Mutating a minibinder against GDP-mannose mannosyl hydrolase

The starting design is an 83-residue helical minibinder that rests mainly its third and fourth helices against a bacterial GDP-mannose mannosyl hydrolase. All structures and outcomes here are computational predictions, assessed at the interface, and none is measured.

Target sequence: MAVVTGVGVIIVNPQGEILLGKRCGRHAPFWSIPGGHLDAGETFEQCAQREIAEETGLLIDAPRFVGVSNNLQTWRAEGKHTVSVCLQVAHPGGQAELKEPDKCAEWRWCSPEHLPEPHFEASRTAIRLWLSGQAYLPNA

Starting binder: SLMTKEELFKKFSKVYKKSPKEAYKILKKYAKKNAKATDDPKEKVRLKIVQRMLKRAVKNPNTEYQFEFLFKSAMAGSEAVSQ

This is the structural model for those sequences.
């Protein structure tokens, strides 16, 4: 049983809002930061650029490392164990498109202090790491 | 004299035990000062968010875990040089 590496991206606009997607299908109606699985041979930054372009059409540049999360809630709920590398980047301009409408119903700019619910734990953890300046939050 | 983050946390934790509202008021002043002190636009945005969280915490103080989170958020990137 393999542990998979994911990359999550906190995209921040000048007003201090972050880009969140409302999932549809299997994970509806959970909210999450955009991201995906690391492919073999990619850097974390390359993965972030690829996944964000695929999901939103946005062309991000030079995302910064925030921290890592060990996503045990997803393991307990679904039998899938991911470790997420969390990155942060400034919004590059333009509007996020619904390029994968079977996976995401809506993109929304949200205040990080009032996250929409329900929210994926891995995404909430990434946002907390960013806000607190911590690289890791141990699992309870 | 300058205090380390660890020394400040111990001091503010004592204030928190006596008055959560007062502890959050002090942290808000630090977050505002740190936001003015940095030249990094991303850090300014983060610290403005932290100030809003602290404003709410002054009105509705909550668990000790949130206090430590907000302390770390307010003081991130402002660590004094340790001896």
């Amino acid at each position: 049983m393999a542990v998979v590496t994911g990359v999550g991206v906190i995209i921040v606009n000048p007003q201090g809002e972050i880009l969140l997607g409302k999932r549809c299908g299997r994970h509806a109606p959970f909210w999450s930061i955009p991201g995906g699985h690391l492919d073999a041979g990619e850097t974390f930054e390359q993965c972030a650029q690829r996944e964000i372009a695929e999901e939103t059409g946005l062309l991000i540049d030079a995302p910064r490392f925030v921290g890592v999360s060990n996503n045990l809630q997803t393991w307990r709920a679904e039998g899938k164990h991911t470790v997420s590398v969390c990155l942060q980047v400034a919004h590059p301009g333009g509007q996020a498109e619904l390029k994968e409408p079977d996976k995401c119903a809506e993109w929304r700019w949200c205040s990080p202090e009032h996250l929409p619910e329900p929210h994926f734990e891995a995404s909430r953890t990434a946002i907390r790491l960013w806000l607190s300046g911590q690289a890791y939050l141990p699992n309870a | 004299s300058l205090m380390t983050k660890e020394e400040l946390f111990k001091k503010f934790s004592k204030v928190y035990k006596k008055s959560p509202k007062e502890a959050y008021k002090i942290l808000k002043k630090y977050a505002k000062k740190n936001a003015k002190a940095t030249d990094d636009p991303k850090e300014k945005v983060r610290l403005k968010i932290v100030q809003r969280m602290l404003k709410r915490a002054v009105k509705n103080p909550n668990t000790e875990y949130q206090f430590e989170f907000l302390f770390k958020s307010a003081m991130a990137g402002s660590e004094a040089v340790s001896q």

The interface centres on L131, in a helix of the target. Binder residues R46, I49, M53 and F69 surround it, and R46 and S73 hydrogen-bond to its backbone. Farther out, binder D40 forms a salt bridge with target R64, binder R52 forms one with target E113, and binder K72 leans on target Q134.

1. R46W replaces a helix 3 arginine that lies against target W130 and L131 and bonds to the L131 backbone. Should the binder carry R46W, its predicted affinity will fall sharply. No reliable bound arrangement emerges, perhaps because a rigid indole cannot follow arginine's path to the backbone. The start remains the running best.

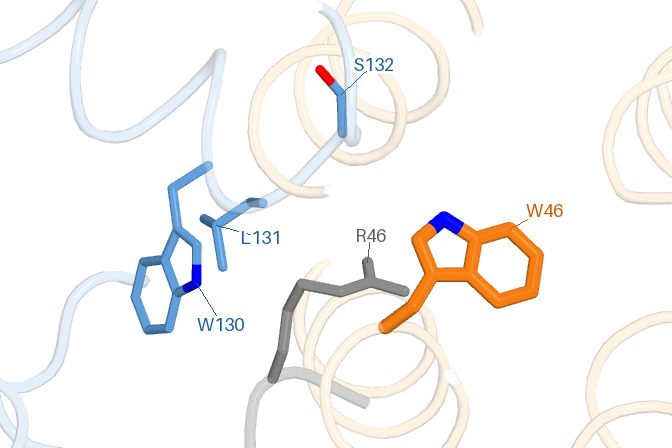
R46W overlaid on the earlier pose near target W130, L131 and S132, with the old side chain gray, the new one orange and target residues blue. Dashes in these pictures mark polar contacts in a single prediction; the description keeps to bonds found in a majority of the models.

2. M53R changes a helix 3 methionine that touches target E113 and L131. The M53R variant loses much of its computed affinity and is dropped. Its placement is uncertain, but a likely problem is that the charged group takes away nonpolar cover from L131, a cost the nearby glutamate does not repay.

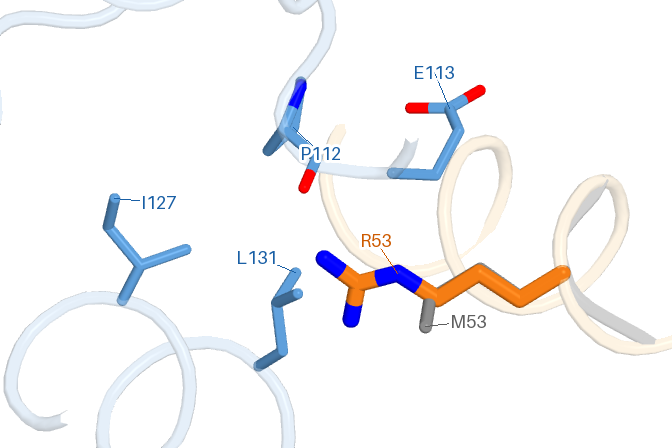
M53R superimposed on the earlier pose, with target P112, E113, I127 and L131.

3. F69Q removes a helix 4 ring that rests on target R128, L131 and S132. When F69Q is introduced, the modelled complex is far weaker, and the mutation is left out. There is no dependable structure to inspect, though glutamine probably lacks the broad, nonpolar face that suits this patch.

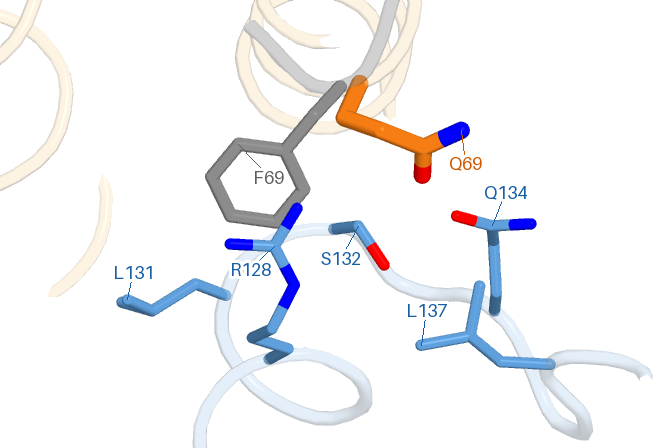
F69Q on the earlier pose, beside target R128, L131, S132, Q134 and L137.

4. R46E reverses the charge of the binder arginine beside target W130 and L131. This mutation is expected to weaken the complex greatly, so the running best stands. The variant finds no convincing position on the target. Glutamate cannot donate a hydrogen bond to a backbone carbonyl, which may account for the loss.

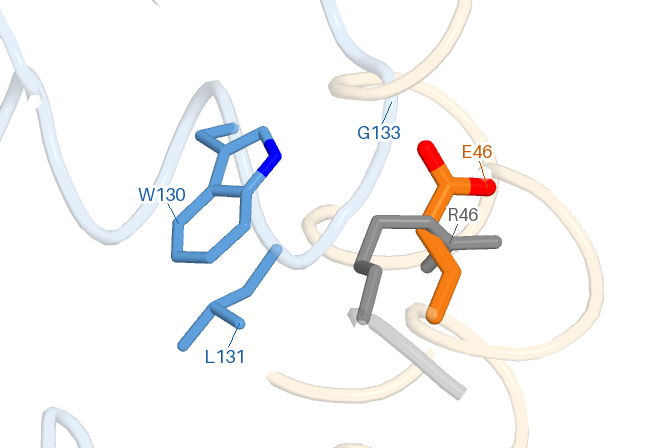
R46E placed on the earlier pose, with target W130, L131 and G133.

5. F69Y adds a hydroxyl to the binder ring contacting target R128, L131 and S132. With F69Y in the binder, predicted affinity drops steeply, and phenylalanine stays. The docking is too uncertain to explain so large an effect. Possibly the hydroxyl lacks room or a hydrogen-bonding partner.

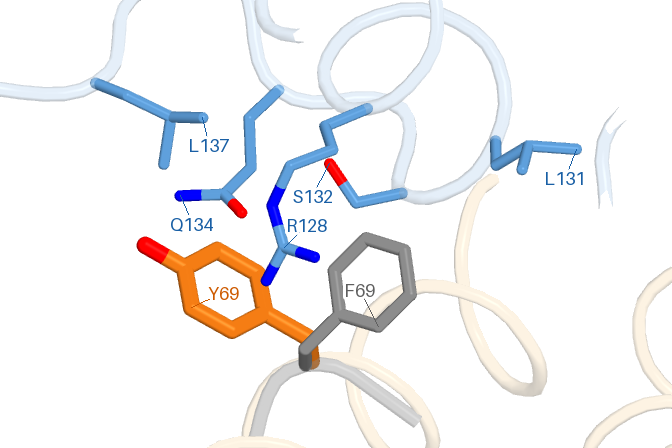
F69Y overlaid on the earlier pose, among target R128, L131, S132, Q134 and L137.

6. V45A trims a helix 3 valine that only grazes target V12, P14 and G16. The V45A variant loses a great deal of modelled affinity and is set aside. It has no well-defined binding mode, which such light contacts do not readily explain. Valine may help exclude water or support neighbouring side chains.

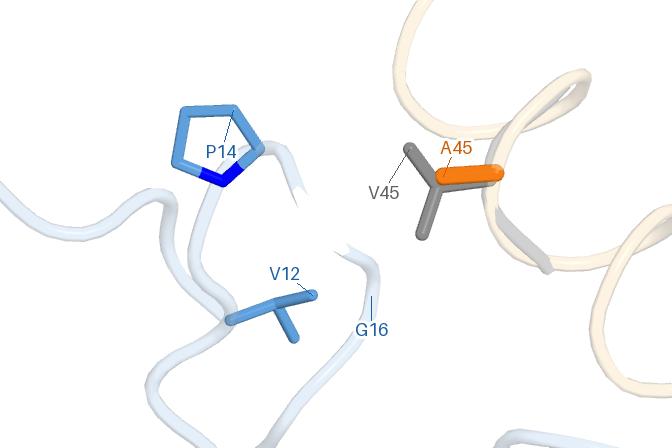
V45A on the earlier pose, opposite target V12, P14 and G16.

7. R46M puts methionine where the binder's arginine meets target W130 and the side chain and backbone of L131. Once R46M is introduced, the predicted complex is much weaker, leaving the start as the running best. The binder cannot be placed with confidence. Methionine is long and flexible but has no side-chain donor, suggesting that packing alone is insufficient here.

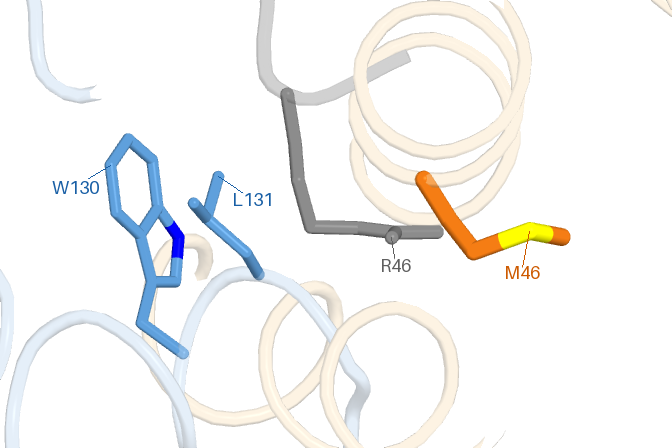
R46M superimposed on the earlier pose, next to target W130 and L131.

8. Q66E alters a binder loop glutamine that has no consistent contact with the target. Q66E is expected to strengthen the complex greatly, and this design becomes the running best. E66 forms a salt bridge with target R128. Since the two side chains are nearly the same size, the complementary charge is the likely source of the gain.

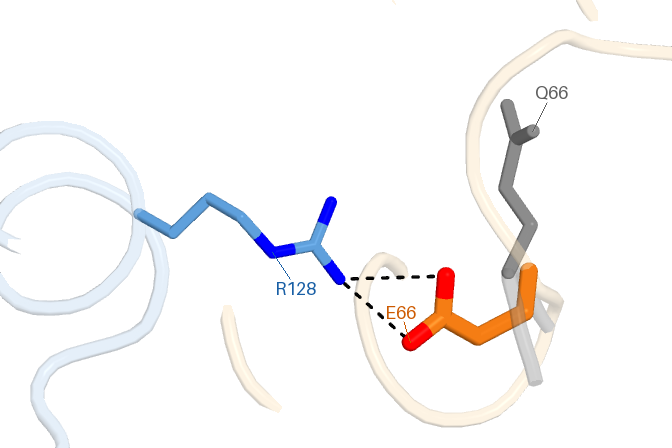
Q66E with target R128.

9. R52L, made on the Q66E design, replaces the helix 3 arginine that lies along target E113 and pairs with its charge. Should the binder carry R52L, its computed affinity will fall a long way, so arginine is retained. No trustworthy complex is predicted. Leucine cannot form the salt bridge, and probably leaves the carboxylate beside a greasy surface.

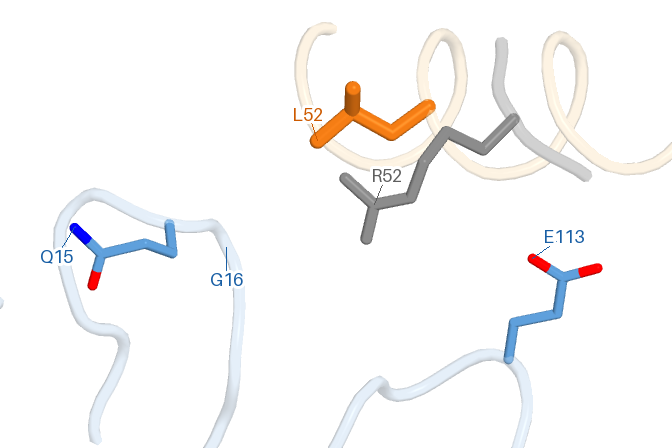
R52L with target Q15, G16 and E113.

10. K42F swaps out a helix 3 lysine that presses against target R64, bringing two positive charges together. The K42F variant gains predicted affinity, making K42F/Q66E the running best. F42 still contacts R64 and also reaches target strand residues Q88 and V89. Relief of repulsion and broader packing could both contribute, and this mutation does not separate them.

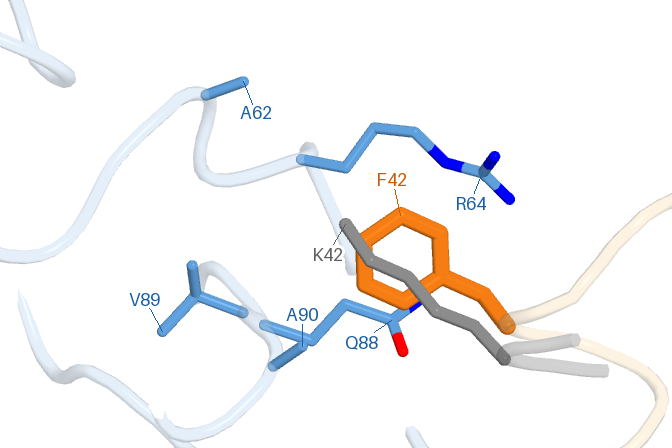
K42F among target A62, R64, Q88, V89 and A90.

11. R46V puts a short, branched residue in place of the binder arginine that spans target W130 and L131. When R46V is introduced, the modelled complex is far weaker, and the mutation is discarded. The bound orientation is unresolved. Like tryptophan, glutamate and methionine, valine presumably fails to combine arginine's reach with its hydrogen bond to the backbone.

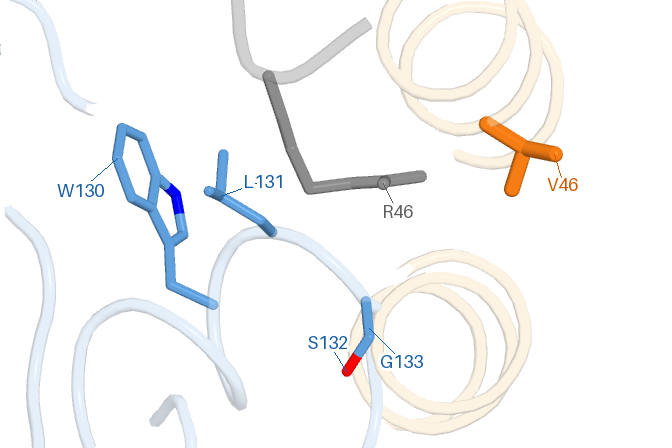
R46V laid over the earlier pose, with target W130, L131, S132 and G133.

12. Y65K changes a binder loop tyrosine that hydrogen-bonds to the backbone of target P112. Y65K is expected to leave the strength of the complex about unchanged, and the running best keeps its tyrosine. K65 makes no persistent contact with the target. The lost bond therefore seems to be worth little, perhaps because water can substitute for it.

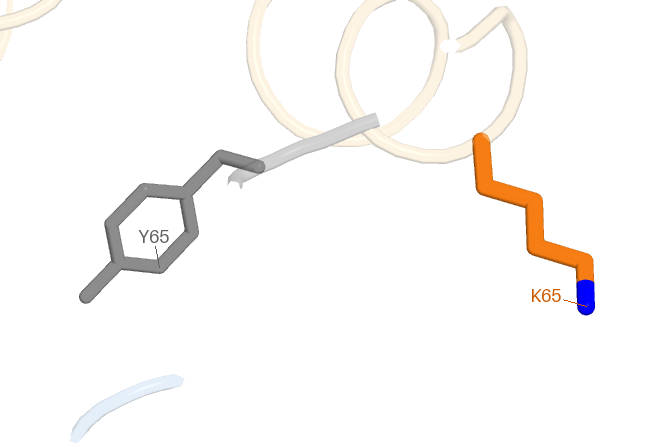
Y65K with the old binder laid onto the new pose and no target residue near enough to draw.

13. I49V shortens a helix 3 isoleucine nestled among target G16, P112, W130 and L131. With I49V in the binder, predicted affinity rises, and K42F/I49V/Q66E becomes the running best. V49 gives up W130 but keeps the other neighbours. Meanwhile, binder K48 gains a hydrogen bond to the target P14 backbone, and binder R52 picks up packing against target E113. The smaller side chain may let the helix settle more snugly.

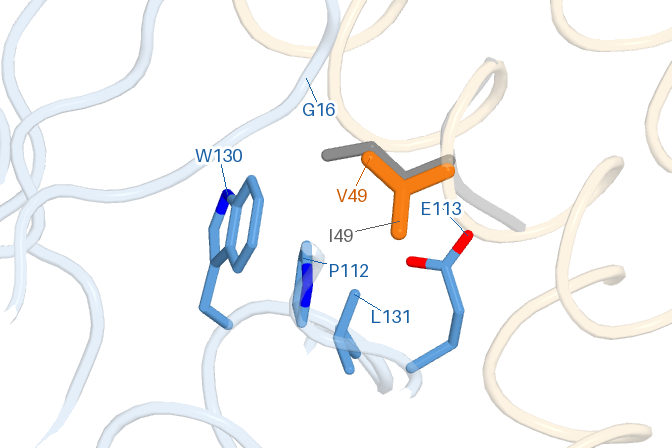
I49V surrounded by target G16, P112, E113, W130 and L131.

14. F69R places arginine where the binder's phenyl ring covers target R128, L131 and S132. The F69R variant loses computed affinity and is not carried forward. R69 sits near the positive charge of R128, which loses both its salt bridge with binder E66 and its packing with binder Y65. Repulsion probably adds to the cost of losing the plain nonpolar ring, already suggested by glutamine and tyrosine.

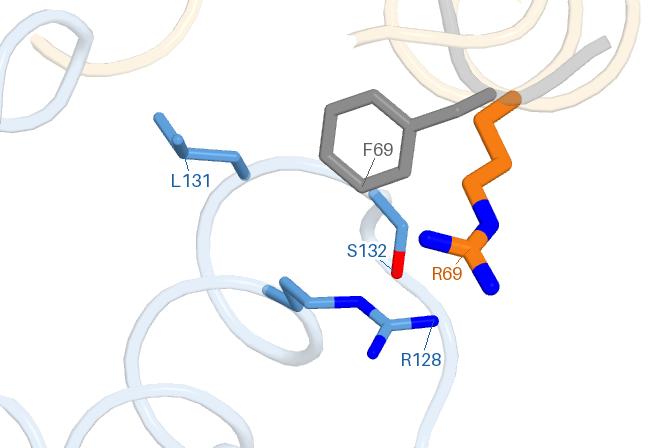
F69R beside target R128, L131 and S132.

15. S73L enlarges a helix 4 serine that hydrogen-bonds to the target L131 backbone. When S73L is introduced, the predicted complex is much weaker, so serine stays. L73 touches target L131 and S132, but the hydrogen bond is gone. Binder F69 also parts from L131, and binder Y65 and E66 lose their contacts with target R128, as though the extra bulk props this side of the interface open.

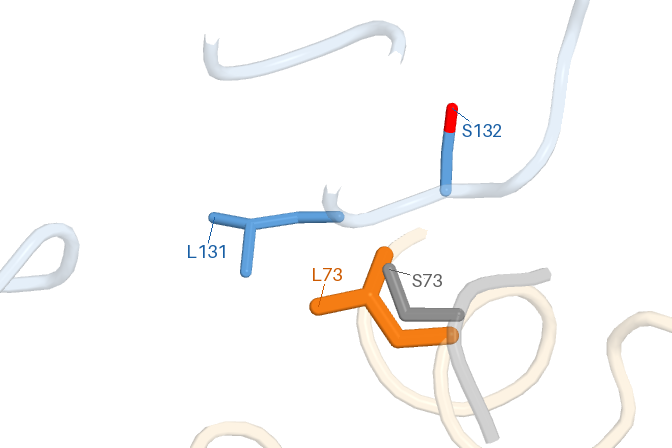
S73L with target L131 and S132.

16. Y16H changes a helix 1 tyrosine with no regular target partner. Y16H is expected to leave binding essentially as it was, and the running best is unchanged. H16 likewise makes no lasting contact, which probably explains the indifference. Binder Y65 stops packing against target R128, with no evident cost.

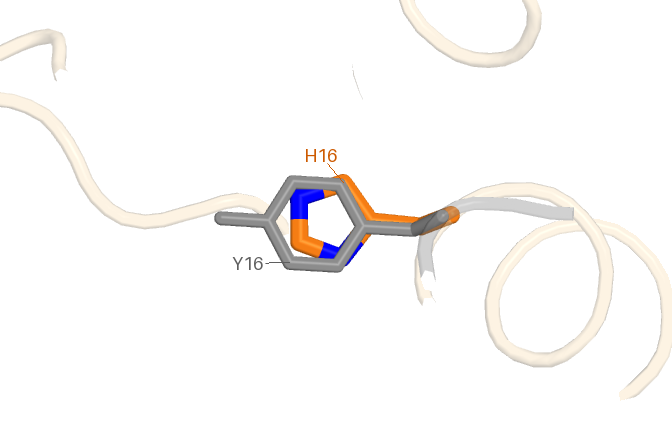
Y16H, with no target residue close enough to show.

The overall best design is K42F/I49V/Q66E. It has a confidently modelled interface and is predicted to bind far better than the start.

Final binder: SLMTKEELFKKFSKVYKKSPKEAYKILKKYAKKNAKATDDPFEKVRLKVVQRMLKRAVKNPNTEYEFEFLFKSAMAGSEAVSQ

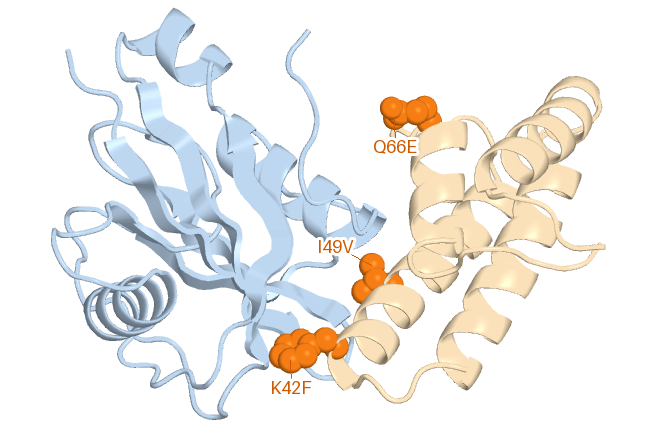
The final complex, with the target pale blue, the binder pale orange and the K42F/I49V/Q66E side chains as orange spheres.

For this target, the predictions favor a binder that encloses L131 with nonpolar surface while hydrogen-bonding to its backbone. On the binder, that means arginine at 46, methionine at 53, phenylalanine at 69 and a small donor, serine, at 73. Fit seems to matter more than bulk, since valine is preferred to isoleucine at 49 but also to alanine at 45.

Around that core, the predictions favor complementary charges, with binder R52 facing target E113 and binder E66 facing target R128, along with an uncharged aromatic at binder position 42 beside target R64. Binder positions 16 and 65 tolerate the one mutation tried at each. The things to avoid are positive charge next to those target arginines, polar replacements at binder positions 53 and 69, bulk at 73, and giving up the arginine at 46 or 52.